Binding the charged helices of TerB with an antibody Fv

A lysine near the N-terminus marks this site on the tellurite resistance protein TerB from unclassified Candidatus Kentron: it sits in a helix and meets both the heavy chain (HC) and light chain (LC) of the starting antibody. All structures and outcomes here are computed predictions, untested by experiment.

Target sequence: MADLKKIKADILEDGIIDDEEVKTLKKAIYEDGVVDREEIDLLVALRNEAKETCQAFSDLFFTAMREHVLADGAIDDDEVQLLDAAIYADGVVDEDEKQLLRDLKAGAKSACSAFDALCGKCLG

Starting design: VH: EVQLVQSGAEVKKPGSSVKVSCKASGGTLRNLVISWVRQAPGQGLEWMGVINPKRGRLNYAQKFQGRVTITADESTSTAYMELSSLRSEDTAVYYCARIDFLYPELKSWGQGTLVTVSS VL: NFMLTQPHSVSESPGKTVTISCTRSSGSIKNKYLQWYQQRPGSAPTTVIYEYDERPSGVPDRFSGSIDSSSNSASLTISGLKTEDEADYYCQSSDFNPYYLVFGGGTKLTVL

Computed backbone of the complex, before any changes:
């Protein structure tokens, strides 16, 4: 299991996530073919803490988020806390974040009421 | 390596307001998530709220909703916490701390600011 | 939401082992992140355990953390107690959300 605090520190050394760092992230995260919750939390932390990212990172982030949240077909309260931390609904939600929520709403077999509330807040 | 340096101790009267500053050095405030925590004499830590300037996100603990205002001035790399309608129970040391988003952990604590509300 | 409950105080002799509990009131403590902070008088808190049982660099290996799902609690264990371990200890969790933190009530450790 990779040391996630060390990986975060190395990637954020200059605060910039570039294409080479995304390749390293993909190898570390998809080594077992499955993205677990700790690795998703790493991506959320990187997205919030980096000064600058790239399109490859955005693609990785949203792909991994969709895969993780939809893995068992049900969106529970813990996954809503993850989404709340990753997506800020208190004003401006960007289009990629809105699209993530639309994809999750369409793909989930069931979802808790907190998810419906989050979607109402972000999608309006 | 980010360090947080807070403003000095204050003595306030009941009903007034206090504004505590938290200046970030060794980094840019925009890229930091800052939480405020207080501690009354002989009491435990009490979370007050958080600001993420980059994402424009604010959250306040329910206990302080309506009395606390947390702001950030990116031009001076300084976060502020203002508490209004002060009471004697608000006598405490007020801390700012940086949140590490992973596991969320409070790191880089400021030195604390004693606010005394005298009757 | 939830509360984290700690004993108000614990005490033990130098060289012995102490365990400080942190019990979660609702929802499972399992699969949530939990930290432990040490606070000496007049100082800001510092992390001694993160993610239930991980030690930051510089924290002695006599500090350890654990969870017990049956009691819905986390524990900080300090072995080989030294007088310098006398401090207040707080657990903290966030339910995966860095925008909402919960602290335990704190435990005063006395080393007799």
């Amino acid at each position: 299991m990779a040391d996630l605090k060390k990986i975060k520190a190395d990637i954020l050394e200059d605060g910039i996530i570039d294409d080479e760092e995304v390749k390293t992230l993909k190898k570390a995260i998809y080594e077992d073919g499955v993205v677990d919750r700790e690795e998703i939390d790493l991506l959320v932390a990187l997205r919030n803490e980096a000064k600058e990212t790239c399109q490859a990172f955005s693609d990785l982030f949203f792909t991994a988020m969709r895969e993780h949240v939809l893995a068992d077909g049900a969106i529970d309260d813990d996954e809503v806390q993850l989404l709340d931390a990753a997506i800020y609904a208190d004003g401006v939600v960007d289009e990629d974040e809105k699209q993530l929520l639309r994809d999750l709403k369409a793909g989930a077999k069931s979802a808790c009421s907190a998810f419906d509330a989050l979607c109402g807040k972000c999608l309006g | 390596e980010v360090q947080l340096v807070q403003s000095g101790a204050e003595v306030k009267k009941p009903g007034s307001s206090v504004k505590v500053s938290c200046k970030a050095s060794g980094g840019t405030l925009r890229n930091l998530v800052i939480s405020w925590v207080r501690q009354a004499p002989g009491q435990g830590l009490e979370w007050m709220g958080v600001i993420n300037p980059k994402r424009g996100r604010l959250n306040y603990a329910q206990k302080f909703q309506g009395r606390v205002t947390i702001t950030a001035d990116e031009s001076t790399s300084t976060a502020y916490m203002e508490l209004s309608s002060l009471r004697s129970e608000d006598t405490a040391v007020y801390y700012c701390a940086r949140i590490d988003f992973l596991y969320p952990e409070l790191k880089s604590w400021g030195q604390g600011t004693l606010v005394t509300v005298s009757s | 939401n939830f509360m984290l409950t700690q004993p108000h105080s614990v005490s033990e002799s130098p060289g012995k082992t102490v365990t400080i509990s942190c019990t979660r009131s609702s929802g499972s403590i399992k699969n949530k992140y939990l930290q432990w902070y040490q606070q000496r008088p007049g100082s800001a808190p510092t992390t001694v355990i993160y993610e239930y049982d991980e030690r930051p660099s510089g924290v002695p290996d006599r500090f350890s953390g654990s969870i017990d799902s049956s009691s819905n609690s986390a524990s900080l264990t300090i072995s080989g107690l030294k007088t310098e371990d006398e401090a207040d200890y707080y657990c903290q969790s966030s339910d995966f959300n860095p925008y909402y933190l919960v602290f335990g009530g704190g435990t005063k450790l006395t080393v007799l």

Numbering runs sequentially along each chain, and residues without an HC or LC label belong to the target. Initially, HC Asp100 forms salt bridges with Lys5 and Lys8, HC Phe101 lies against the helix bearing Val44, Ala45, Asn48 and Glu49, and HC Arg57 pairs with Asp84.

The first design combines HC R30S and HC F101L. All told, it is predicted to bind far more weakly than the start, our baseline. HC Arg30 has no steady contact, whereas HC Phe101 in CDR-H3 covers the helix and hydrogen-bonds to Glu49 through its backbone. Leucine may fit there poorly, but the variant has no reliable pose to inspect.

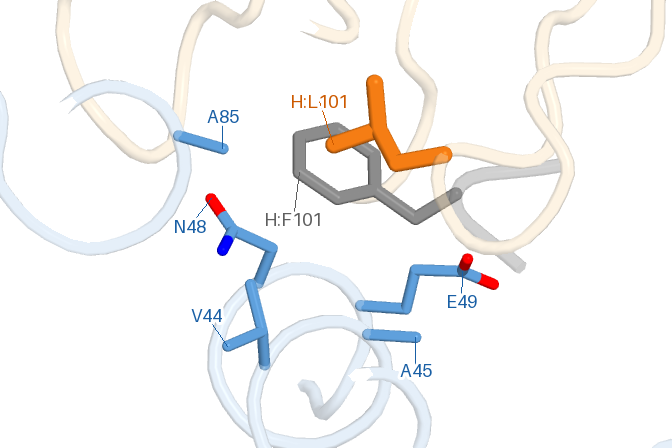
HC F101L overlaid on the earlier pose near Val44, Ala45, Asn48 and Glu49, with the old side chain gray, the new orange and target residues blue. In every panel, a dashed line is a polar contact in that particular model; some don't hold up in repeat predictions, and the text doesn't count them.

For HC R57V with HC F101W, predicted affinity is far lower than the baseline's. Valine cannot reproduce the salt bridge from HC Arg57 to Asp84, and tryptophan may crowd the helix. Either swap could be responsible.

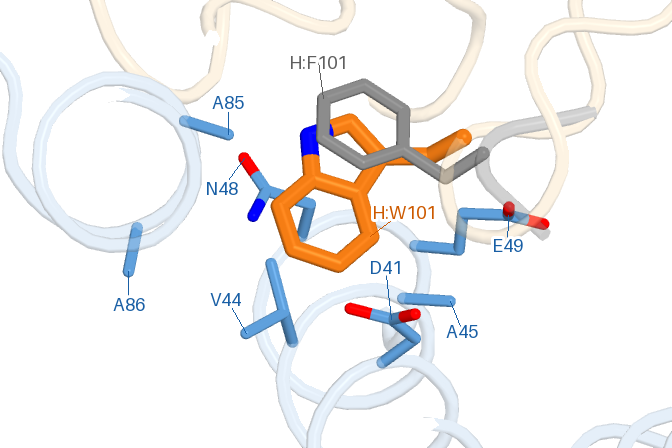
HC F101W overlaid on the earlier pose near Val44, Ala45, Asn48 and Glu49.

What HC R30S and LC Y52G produce is tighter predicted binding, and both enter the baseline. The serine in CDR-H1 only grazes Lys51, and LC position 52 makes no steady contact before or after. Nearby, LC Glu51 trades an unfavorable approach to Glu38 for a salt bridge with Lys5, although LC Lys32 loses its bridge to Asp78. Glycine may let CDR-L2 settle differently, but neither swap is isolated.

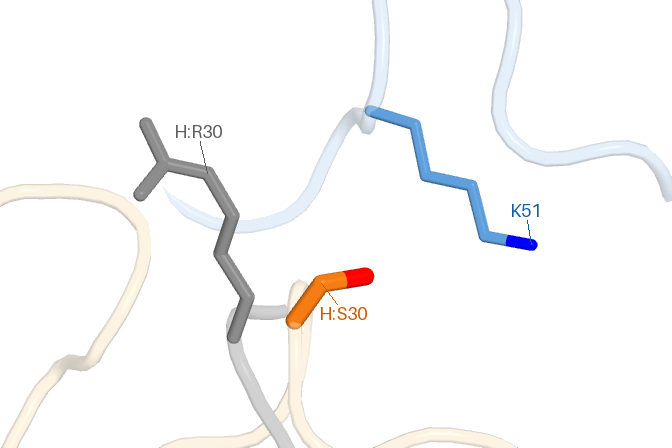
HC R30S beside Lys51.

Should HC R57T and HC D100K be made, recognition is expected to deteriorate sharply. Threonine gives up the charge that pairs with Asp84, while lysine puts a positive charge where aspartate joined Lys5 and Lys8. Repulsion plausibly contributes.

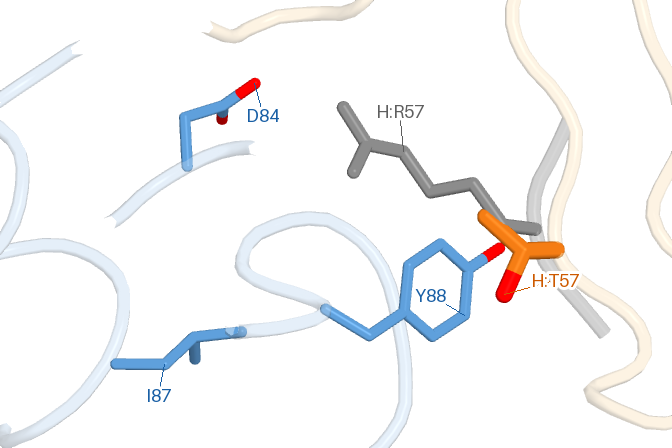
HC R57T overlaid on the earlier pose near Asp84 and Tyr88.

The HC G56I and LC D95S design, all told, binds far more weakly in the model. HC Gly56 just brushes Tyr88, and a branched side chain could strain CDR-H2 there. LC Asp95 rests against Gln81, a contact serine may not preserve.

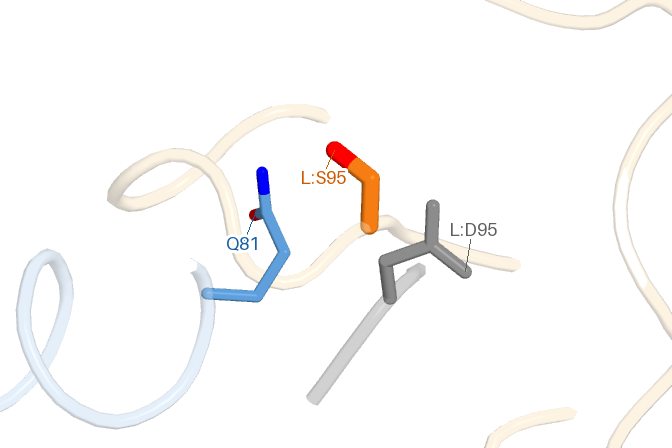
LC D95S overlaid on the earlier pose beside Gln81.

With HC D100N and HC F101L, computed affinity falls far below the baseline. Asparagine keeps the shape of aspartate but lacks its charge for Lys5 and Lys8, while leucine again replaces the ring on the helix.

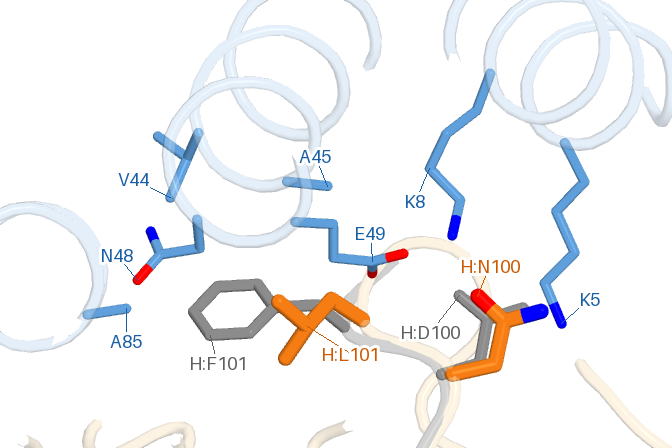
HC D100N and HC F101L overlaid on the earlier pose near Lys5, Lys8, Asn48 and Glu49.

What HC R57W and LC D95N yield is much weaker predicted binding. Tryptophan could in principle lie against Tyr88 as arginine does, but it cannot form the Asp84 salt bridge. Asparagine removes a charge beside Gln81. With no dependable pose, the cause stays open.

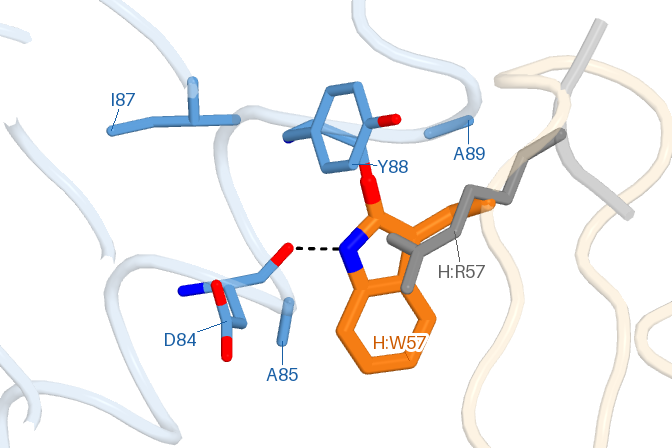
HC R57W near Asp84, Ile87 and Tyr88.

If HC F101I and HC E105S are made, modelled recognition deteriorates greatly. Serine removes a carboxylate that pairs with Lys5, and isoleucine presents a branched hydrocarbon where a flat ring met the helix. Both could matter.

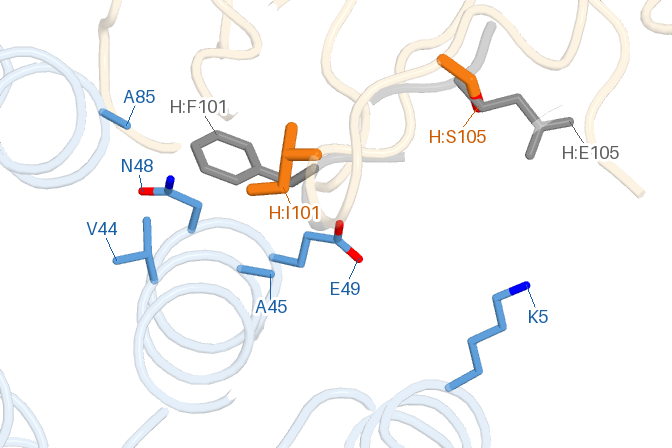
HC F101I and HC E105S near Lys5, Val44, Asn48 and Glu49.

Taken together, HC D100E and HC F101R are predicted to bind the target far more weakly. Glutamate retains the charge for Lys5 and Lys8, and arginine might seem to suit Glu49. Both reach farther than the residues they replace, so geometry may outweigh matching charges.

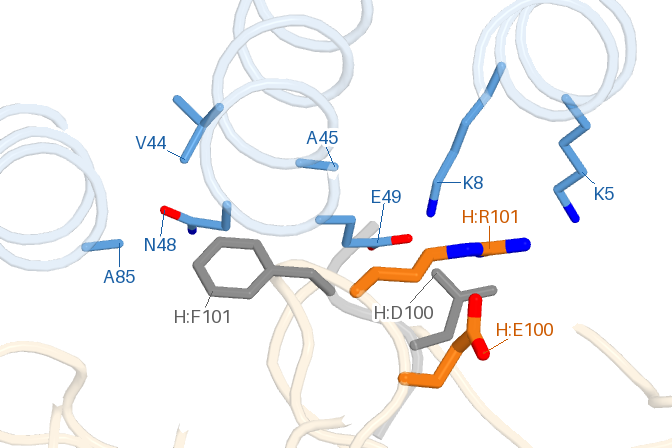
HC D100E and HC F101R near Lys5, Lys8 and Glu49.

For HC D100T with LC N97G, expected affinity is far lower than the baseline's. Threonine cannot form salt bridges with the lysines, and glycine deletes the CDR-L3 amide that hydrogen-bonds to Gln81 and Asp84. Two separate polar attachments are probably disturbed at once.

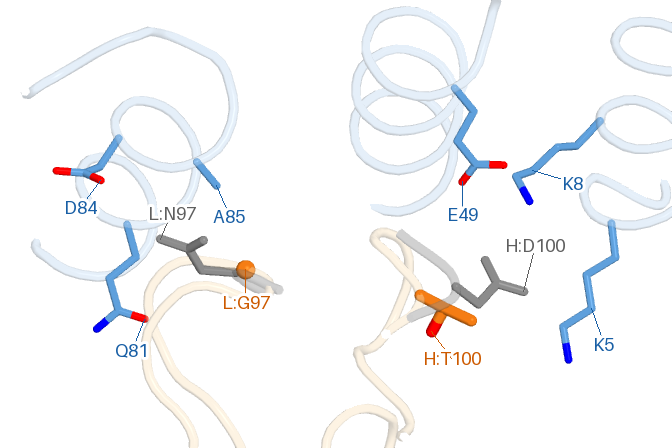
HC D100T and LC N97G with Lys5, Lys8, Gln81 and Asp84.

What HC F101T alone produces is tighter predicted binding, and it joins the baseline. Threonine gives up the ring's contacts with Val44 and Ala45 but stays against Asn48 and Glu49, keeping the backbone hydrogen bond to Glu49 and adding one from its hydroxyl. HC Leu102 now reaches Ala45 and HC Arg98 pairs with Glu49, while LC Asn97 loses its bond to Gln81. A compact hydrogen-bond donor seems to suit this polar stretch of helix.

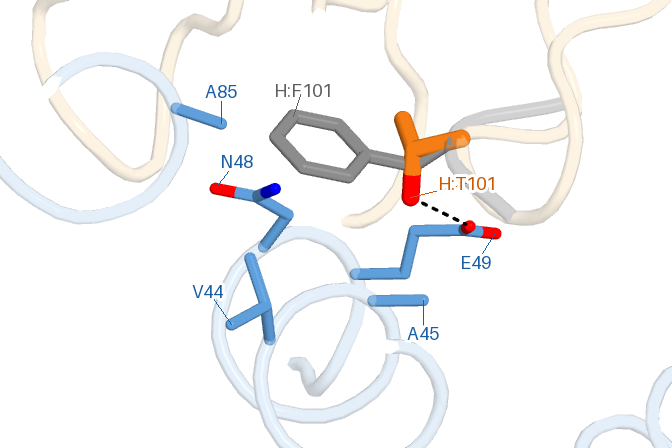
HC F101T near Val44, Ala45, Asn48 and Glu49.

Should HC T101W and HC Y103H be made, recognition is predicted to deteriorate severely. Tryptophan replaces the hydroxyl serving Glu49 with a bulky ring system. HC Tyr103 lies against Leu4 and Lys5, which the smaller histidine may cover less well.

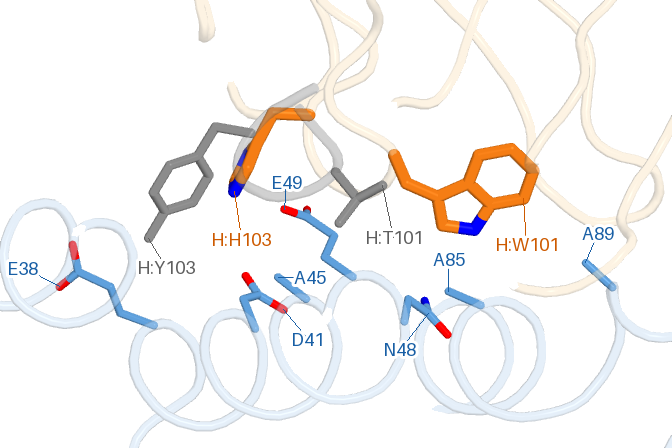
HC T101W and HC Y103H near Glu38, Asp41, Asn48 and Glu49.

All told, the HC D100S and HC T101L design is computed to bind far more weakly. Serine lacks the charge for Lys5 and Lys8, and leucine's side chain cannot hydrogen-bond to Glu49, so CDR-H3 probably loses its hold on both helices.

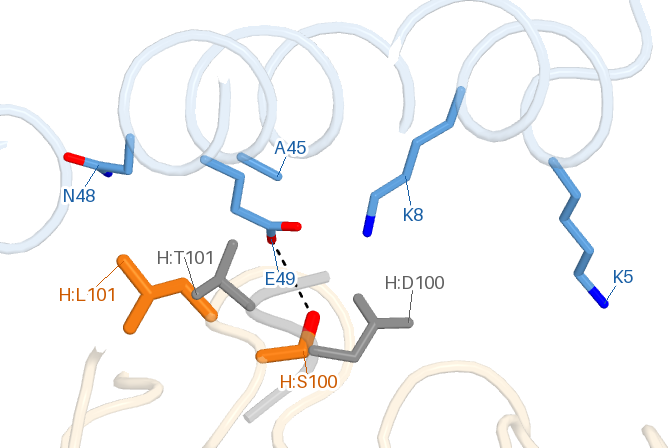
HC D100S and HC T101L near Lys5, Lys8 and Glu49.

With HC T28D, predicted affinity is similar to the baseline's, and the swap is not kept. Threonine and aspartate alike only skim Lys51 from CDR-H1, apparently too loosely for the added charge to count.

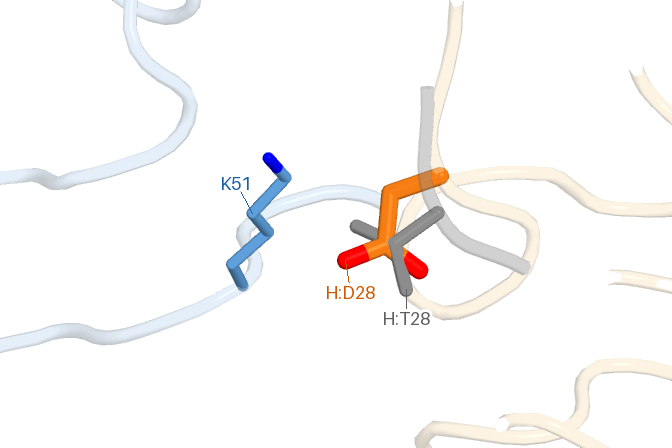
HC T28D beside Lys51.

What HC R57V and LC E51Y produce is tighter modelled binding, and both are kept. Valine retains contact with Tyr88 while giving up arginine's bonds to Asp84. Tyrosine exchanges glutamate's Lys5 salt bridge for packing and a hydrogen bond with Glu38, where a neutral donor makes chemical sense. Elsewhere, HC Leu29 gains contacts with Asp14 and Lys51, and HC Ser30 meets Leu12, while LC Asn97 loses its bond to Asp84. Neither swap can take sole credit, but valine's presence here suggests that tryptophan was the problem in its earlier pairing with HC F101W.

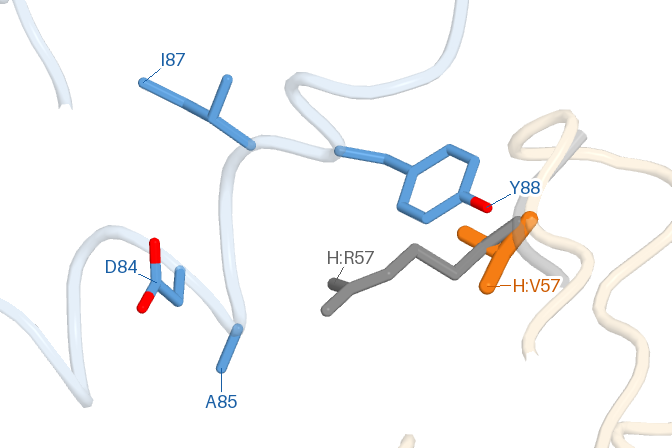
HC R57V near Asp84, Ile87 and Tyr88.

This design is the best of the series and is predicted to bind far better than the start. It carries HC R30S, HC R57V, HC F101T, LC E51Y and LC Y52G.

Final design: VH: EVQLVQSGAEVKKPGSSVKVSCKASGGTLSNLVISWVRQAPGQGLEWMGVINPKRGVLNYAQKFQGRVTITADESTSTAYMELSSLRSEDTAVYYCARIDTLYPELKSWGQGTLVTVSS VL: NFMLTQPHSVSESPGKTVTISCTRSSGSIKNKYLQWYQQRPGSAPTTVIYYGDERPSGVPDRFSGSIDSSSNSASLTISGLKTEDEADYYCQSSDFNPYYLVFGGGTKLTVL

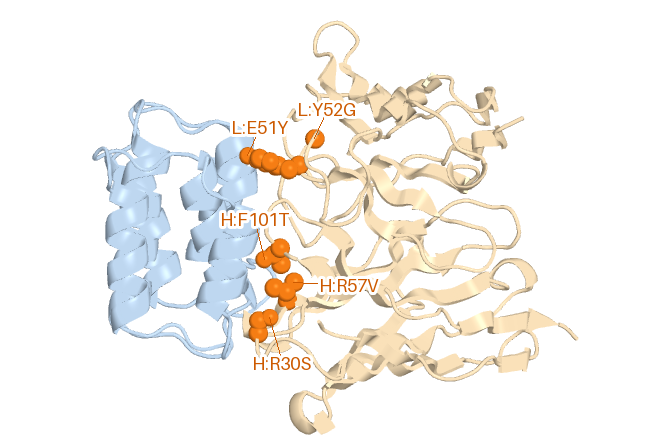
The whole final complex, with the target pale blue, the binder pale orange and side chains that differ from the start as orange spheres.

The predictions favor an interface centered on CDR-H3: acidic HC Asp100 facing Lys5 and Lys8, HC Glu105 also pairing with Lys5, a small hydroxyl side chain at HC 101 for Glu49, and hydrophobic HC Leu102 spanning the two helices. Around this core, they favor tyrosines at LC 33 and LC 51 for Asp41 and Glu38, aromatic LC Phe96 against Val44, Leu82 and Ala85, and basic HC Arg55 for Glu97. At HC 57, valine against Tyr88 can suffice, at least alongside LC Tyr51.

They argue against replacing HC Asp100 or LC Asp95, and against leucine, isoleucine, tryptophan or arginine at HC 101, although each of these warnings rests on paired swaps. Opposite charge alone appears insufficient on this surface, where the favored side chains also have the size and reach to meet their partners.